# A nanobody against small nuclear ribonucleoprotein G

The nanobody covers a surface of probable small nuclear ribonucleoprotein G made mostly of β-strands. Nonpolar side chains and exposed backbone lie there alongside polar and charged groups.

Target sequence: MTFGKQADPDLTKLLDKKLAIKLNGNRTVHGILRGFDTFMNIALKDTVEVVSPTEKYEIGMVIIRGNSILLMEPLESMAYVPKTE

Starting nanobody: QVQLVESVGGLVQPGDSLRLSCAASGPIDSFIAIAWFRQVPGKEREFVSHIFSIGVTDYADSVEGRFTISRDSAKRTVYLQMNTLAPEDTAAYYCAAAADADYFGYFEKNYASWGQGTLVTVSS

Modelled complex:
Amino acid sequence: MTFGKQADPDLTKLLDKKLAIKLNGNRTVHGILRGFDTFMNIALKDTVEVVSPTEKYEIGMVIIRGNSILLMEPLESMAYVPKTE
Amino acid sequence: QVQLVESVGGLVQPGDSLRLSCAASGPIDSFIAIAWFRQVPGKEREFVSHIFSIGVTDYADSVEGRFTISRDSAKRTVYLQMNTLAPEDTAAYYCAAAADADYFGYFEKNYASWGQGTLVTVSS
Repeated sequence: MTFGKQADPDLTKLLDKKLAIKLNGNRTVHGILRGFDTFMNIALKDTVEVVSPTEKYEIGMVIIRGNSILLMEPLESMAYVPKTE
Repeated sequence: QVQLVESVGGLVQPGDSLRLSCAASGPIDSFIAIAWFRQVPGKEREFVSHIFSIGVTDYADSVEGRFTISRDSAKRTVYLQMNTLAPEDTAAYYCAAAADADYFGYFEKNYASWGQGTLVTVSS
């Protein structure tokens, strides 16, 4: 599985990193990567759903279906997510 | 739709252990998340533990260190080992399986299949 125009991600290198995940339906979560499989299903801990700059919800440990993921980027090391519009 | 059946619970004393099982009518490896919830009568159902298809587990703070979730795919069964039981653990325990959502965790609304519940009573 590839992530659009980004370099082919090595999820092993992202373990224990805080990530921003953009989901279908313009939803965003942030969390720490704890695990994944070959279908890109990922488990995050300390996860926050970001509805708006002022509306965020702590949702704990979650697993996210790989098919729901549009973009994935590390939050700590300068990752740039190009605007699409 | 898969059917889930919990084992018979029981009446135990404080400090005892009890193991619950949840047998599925289909392969449990096809479920991205399987969880245990519990409900004290008159209160809302609360999260106890989950196990994700990738093997990651989590627990509510109130049970962490005392309860362990595990699975046996060959038997199509998920287990909840409950150690050091206390009267506050008295509840109906439910297993649940998630099938159709973008993400799964402690939110009961994301679980589509539910067992009938089994009562665990810890004497006071």

Nothing here is measured: structures and outcomes alike are computed predictions. Residues are numbered sequentially along each chain, without an antibody numbering scheme.

At the outset, the binder's CDR1 and CDR2 loops meet the target around Ala43, Met61 and Ile63, while CDR3 hydrogen-bonds to the backbone of target Ile63 and Arg65. Each variant is made from, and compared with, the best design so far, called the incumbent.

## 1. Asp102Tyr

The binder bearing Asp102Tyr is predicted to perform like the incumbent, which stays. In CDR3, Asp102 forms a salt bridge with target Arg27 and hydrogen bonds with Ser68 and the Arg65 backbone. Tyrosine gives these up, but lies against target Leu23 and Ser68 and bonds to the Asn24 backbone. The new contacts may offset the old.

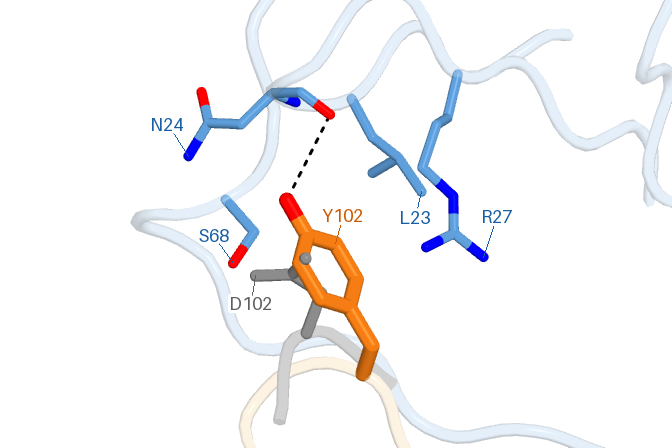
Asp102Tyr, with the old side chain in gray, the new in orange, and target Leu23, Asn24, Arg27 and Ser68 in blue. Dashes in these pictures mark polar contacts in a single prediction; the text goes by what most predictions agree on, which may be fewer bonds.

## 2. Ile32Ala

The Ile32Ala variant is modelled as neither stronger nor weaker toward the target, and is set aside. Ile32 in CDR1 rests on target Asn41, Ile63 and Arg65, whereas alanine only grazes Ile63. That packing appears dispensable here, perhaps helped by a new contact between binder Val56 and target Arg34.

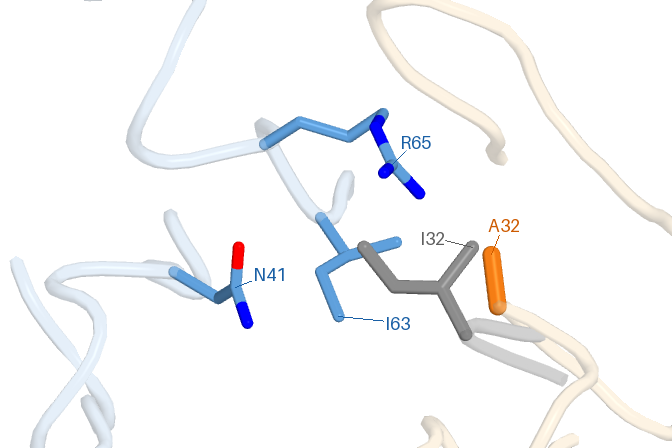
Ile32Ala beside target Asn41, Ile63 and Arg65.

## 3. Tyr103Ile

The Tyr103Ile variant is expected to bind about as strongly as the incumbent, which remains. The CDR3 tyrosine hydrogen-bonds to target Glu49 and touches Ile59 and Ile64. Isoleucine has no hydroxyl and settles against target Leu23, Val62 and Ile64, apparently an even trade of a polar bond for aliphatic packing.

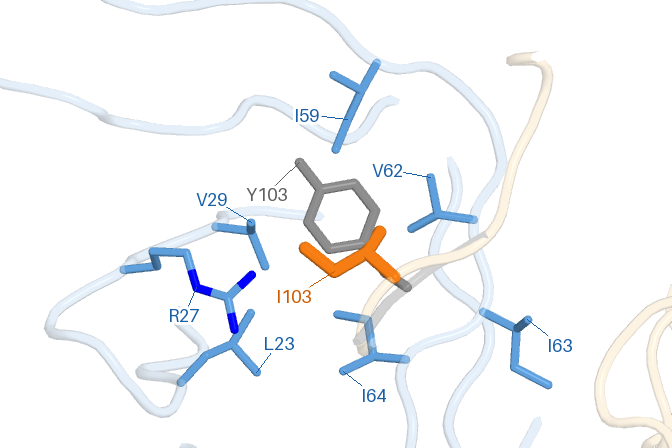
Tyr103Ile among target Leu23, Ile59, Val62 and Ile64.

## 4. Phe52Ile

Swap in Phe52Ile and the nanobody ends up a far weaker binder in the prediction, so Phe52 stays. Its ring, in CDR2, spans target Ala43, Met61, Val62 and Ile63. With isoleucine, no reliable binding arrangement emerges. A smaller, branched side chain probably cannot cover this patch as the flat ring does.

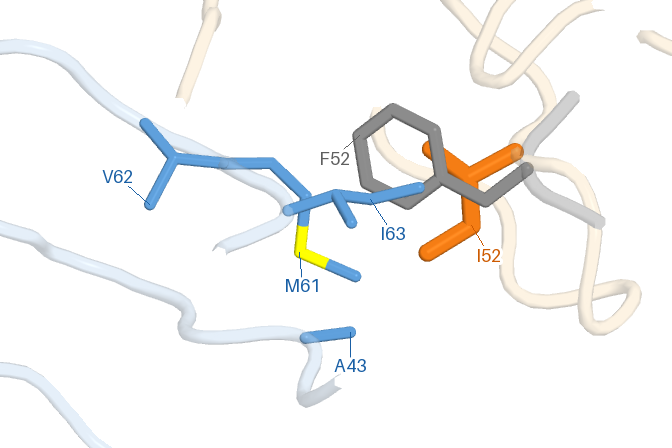
Phe52Ile at target Ala43, Met61, Val62 and Ile63.

## 5. Phe104Val

The binder bearing Phe104Val is predicted to outperform the incumbent by a wide margin, and replaces it. Valine keeps this CDR3 position's backbone hydrogen bond with target Ile63 but sheds the ring's packing against Ile63 and Arg65. Binder Asp100 also gains a salt bridge with Arg65. Valine favors an extended backbone, which suits pairing with a strand, and removing the ring may let the loop seat better.

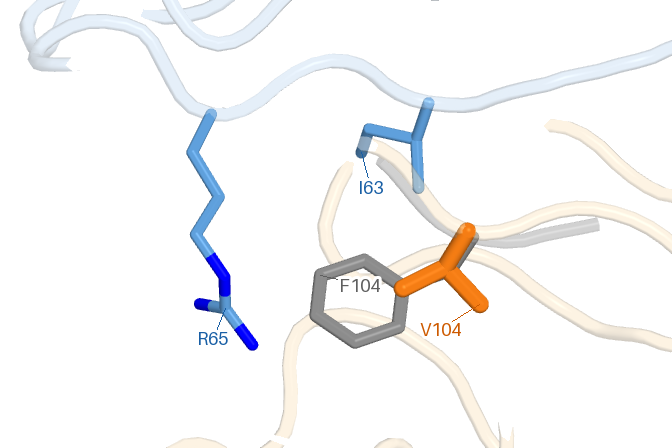
Phe104Val next to target Ile63 and Arg65.

## 6. Asp102Leu

Built from the new incumbent, the Asp102Leu variant is computed to be neither stronger nor weaker, and is not kept. Leucine loses the salt bridge with target Arg27 and the hydrogen bond to Ser68. It leans on Asn24 and Arg27 and preserves the backbone bond with Arg65. Again, the charge seems optional.

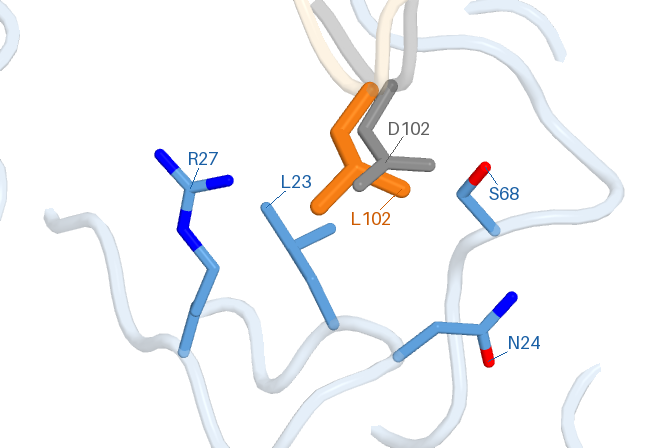
Asp102Leu near target Leu23, Asn24, Arg27 and Ser68.

## 7. Gly105Asn

The Gly105Asn variant is predicted to bind as strongly as the incumbent, so glycine remains. This CDR3 glycine only brushes target Met61 and Val62, while asparagine contacts Val62 and bonds to the Ile59 backbone. Binder Tyr103 reaches target Leu23, but binder Ala99 loses its backbone bond to target Arg65. Gains and losses may cancel.

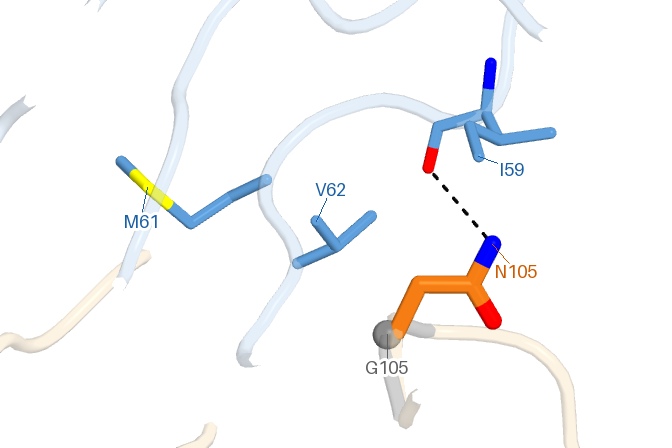
Gly105Asn alongside target Ile59, Met61 and Val62.

## 8. Asp100Glu

Swap in Asp100Glu and modelled binding ends up much like the incumbent's, which is retained. The longer acid in CDR3 hardly reaches target Arg65, and the aspartate's salt bridge disappears. That bridge is therefore unlikely to be the main reason for the gain with Phe104Val.

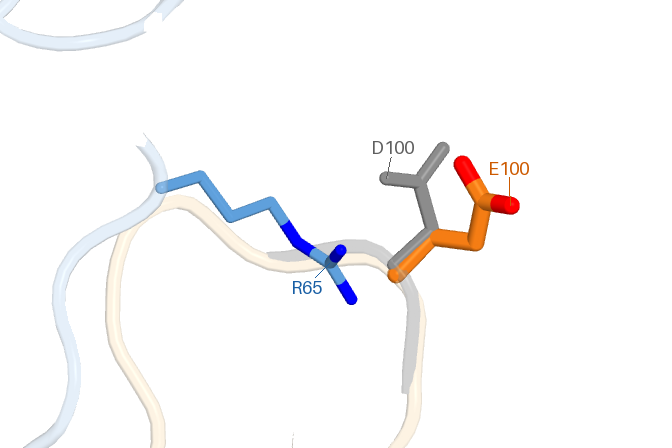
Asp100Glu facing target Arg65.

## 9. Tyr103Ile

The binder bearing Tyr103Ile, this time alongside Val104, is predicted to outperform the incumbent and takes its place. Tyrosine's hydrogen bond to target Glu49 and its packing on Glu49, Ile59, Val62 and Ile64 give way to isoleucine's contacts with Leu23 and Val62.

The same mutation is neutral beside Phe104, so its value depends on its neighbor. Valine may position the loop so that a compact aliphatic group fits better, though the contacts do not establish this.

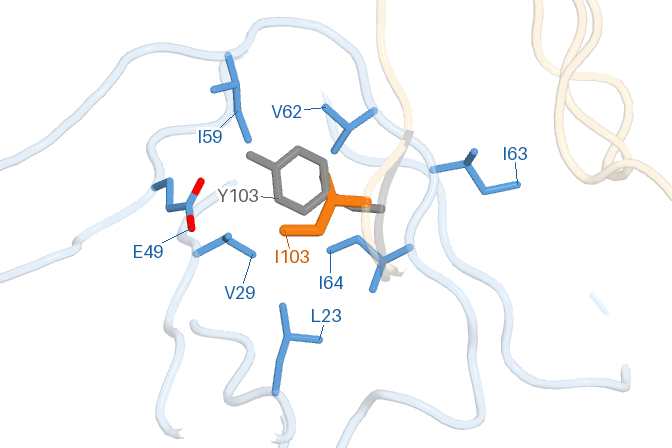
Tyr103Ile with target Leu23, Glu49, Ile59, Val62 and Ile64.

## 10. Ser53Arg, Asp100Gly and Gly105Pro

The variant combining Ser53Arg, Asp100Gly and Gly105Pro is modelled as much the weaker binder and is discarded. The original residues make only glancing contacts: Ser53 in CDR2 with target Asp37, Asn41 and Ile63, Asp100 with Arg65, and Gly105 with Met61 and Val62. The variant has no dependable placement on the target. Arginine adds bulk, glycine loosens a backbone and proline restricts one, but their effects cannot be separated.

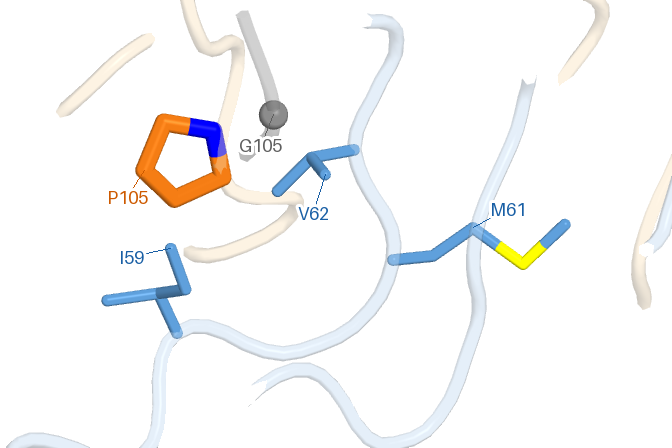
Gly105Pro near target Ile59, Met61 and Val62.

## 11. Ile103Ser

The Ile103Ser variant is expected to bind far less strongly than the incumbent, so isoleucine stays. Serine abandons target Leu23 and Val62 and hydrogen-bonds to Arg27. Binder Asp102 loses its hold on Arg27 and binder Ala101 its bond to Arg65, although binder Tyr106 gains contacts with target Gly60 and Met61. Since tyrosine and isoleucine both fare better, the site probably needs nonpolar bulk.

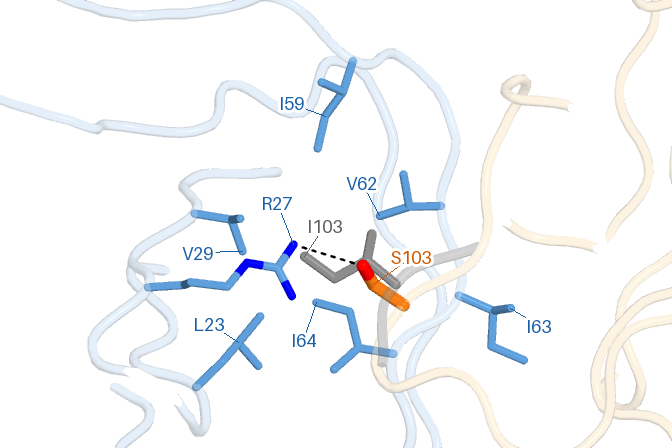
Ile103Ser amid target Leu23, Arg27 and Val62.

## 12. Ala33Val, Val104Phe and Tyr106Asp

Swap in Ala33Val, Val104Phe and Tyr106Asp and predicted binding ends up far weaker; none is kept. In CDR1, position 33 loses its faint touch on target Ile63, while Phe104 retains the backbone bond to that residue. In CDR3, Asp106 exchanges tyrosine's packing on target Ile59 for a backbone bond with Met61. Restoring Phe104 undoes an earlier gain and is a plausible contributor, but the other mutations may share the cost.

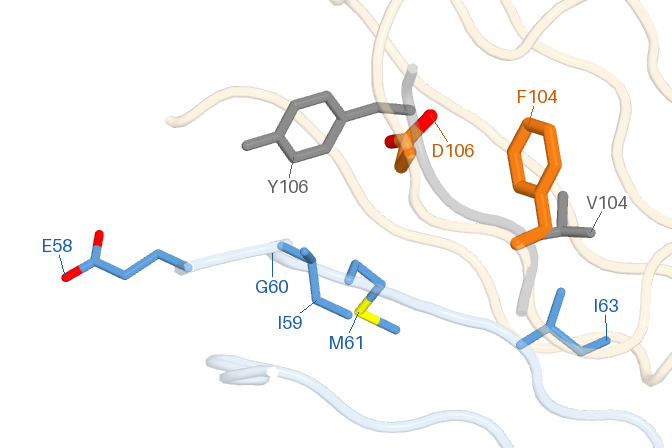
Val104Phe and Tyr106Asp along target Ile59, Met61 and Ile63.

## 13. Asp102Asn, Gly105Val and Phe107Gln

The binder bearing Asp102Asn, Gly105Val and Phe107Gln is predicted to underperform the incumbent badly and is dropped. Asn102 keeps the bonds to target Arg65 and Ser68 but not the Arg27 salt bridge, and Val105 meets target Val62. Gln107 loses phenylalanine's contact with target Ile59, as does the unchanged binder Tyr106.

Other variants lose the bridge harmlessly, so uncovering Ile59 or stiffening the loop at position 105 seems more likely to matter. Neither is tested alone.

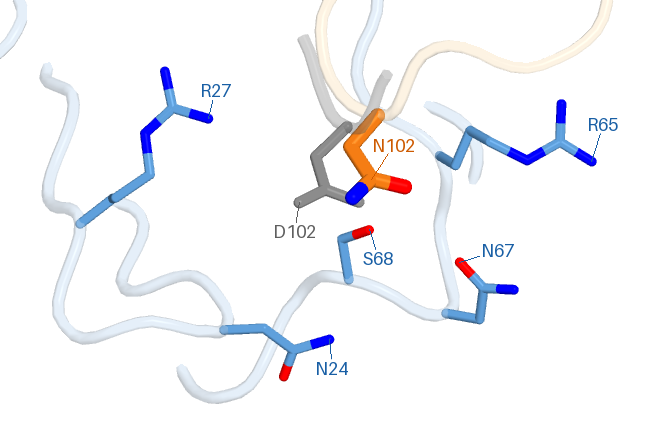
Asp102Asn beside target Arg27, Arg65 and Ser68.

## 14. Asp102Ile

The Asp102Ile variant is computed to be neither stronger nor weaker, leaving the incumbent in place. Isoleucine keeps the backbone bond with target Arg65 and the packing on Ser68, but loses aspartate's side-chain bonds to Arg27 and Ser68. Binder Ile103 gains contact with target Ile59. As with tyrosine and leucine, packing seems able to stand in for the acid.

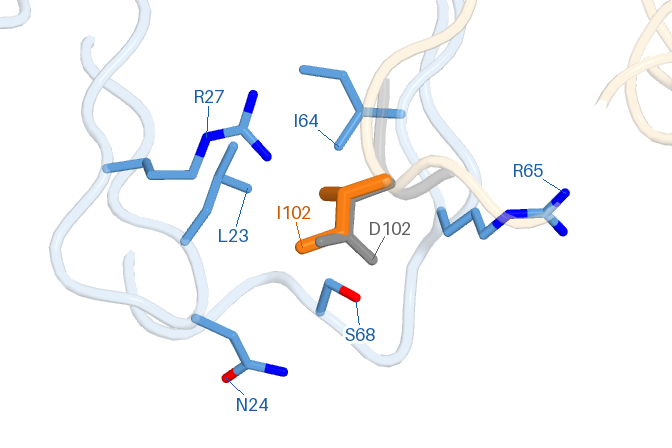
Asp102Ile near target Arg27, Arg65 and Ser68.

## 15. Ile32Leu, Ile54Val and Ala101Ile

The variant with Ile32Leu, Ile54Val and Ala101Ile is predicted to bind more strongly and becomes the incumbent. Leu32 adds target Asn41 to its contacts with Ile63 and Arg65. Val54 in CDR2 stays on target Gly35, Phe36, Asp37 and Ile63, trading Ala43 for Asn41. Ile101 in CDR3 preserves the backbone bond to Arg65.

Binder Val56 gains target Arg34, while binder Ala99 and Tyr106 lose their contacts with Arg65 and Ile59, respectively. A closer fit around Asn41 may help, but no single mutation can be credited.

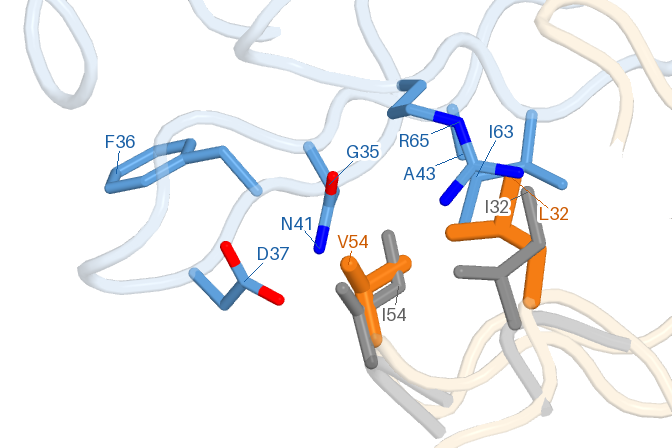
Ile32Leu and Ile54Val against target Phe36, Asp37, Asn41, Ile63 and Arg65.

## 16. Val54Tyr, Thr57Ser and Tyr106Asn

Swap in Val54Tyr, Thr57Ser and Tyr106Asn and the nanobody ends up a weaker binder in the model, so the incumbent stands. Tyr54 gains packing and a hydrogen bond at target Ala43 but leaves Asp37 and Asn41. Ser57 in CDR2 and Asn106 lose their predecessors' light contacts around target Met61. Binder Val56 comes away from target Arg34, Ala43 and Met61. The large ring may displace CDR2, although its effect is not isolated.

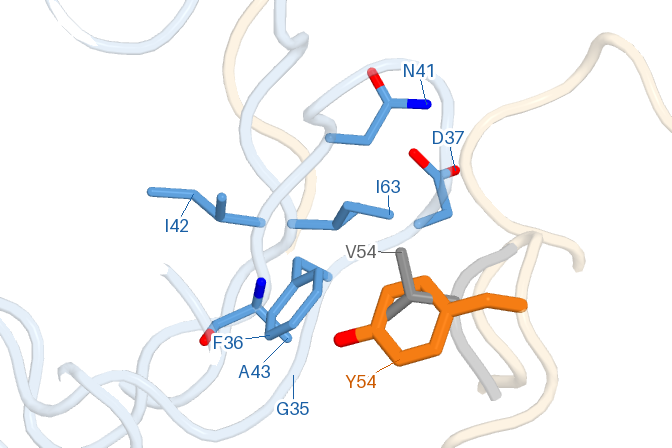
Val54Tyr by target Gly35, Phe36, Asp37, Asn41, Ala43 and Ile63.

## What the target asks of a binder

The best design carries Ile32Leu, Ile54Val, Ala101Ile, Tyr103Ile and Phe104Val. It is predicted to bind far better than the starting nanobody, with a confidently modelled interface.

Final nanobody: QVQLVESVGGLVQPGDSLRLSCAASGPIDSFLAIAWFRQVPGKEREFVSHIFSVGVTDYADSVEGRFTISRDSAKRTVYLQMNTLAPEDTAAYYCAAAADIDIVGYFEKNYASWGQGTLVTVSS

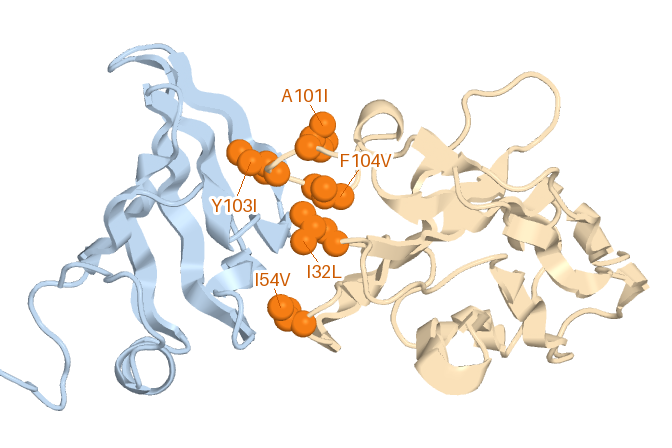
The final complex, with the target in pale blue, the binder in pale orange and the side chains that differ from the start as orange spheres.

The predictions favor a binder that covers nonpolar patches and pairs with the target's backbone at Ile63 and Arg65. They favor phenylalanine at binder position 52, over target Ala43 and Met61 through Ile63. In CDR3, they favor valine at 104 together with isoleucine at 103, which meets target Leu23 and Val62. Leu32, Val54 and Ile101 are supported as a group, and the evidence for keeping Tyr106 and Phe107 near target Ile59 comes only from combined mutations.

Charge appears less important: the salt bridges from binder positions 100 and 102 can each be lost with little predicted effect. The clearest choices to avoid are isoleucine at 52, serine at 103 and phenylalanine at 104. Tyrosine at 54 and proline or valine at 105 call for caution, since they appear only in combinations predicted to weaken binding.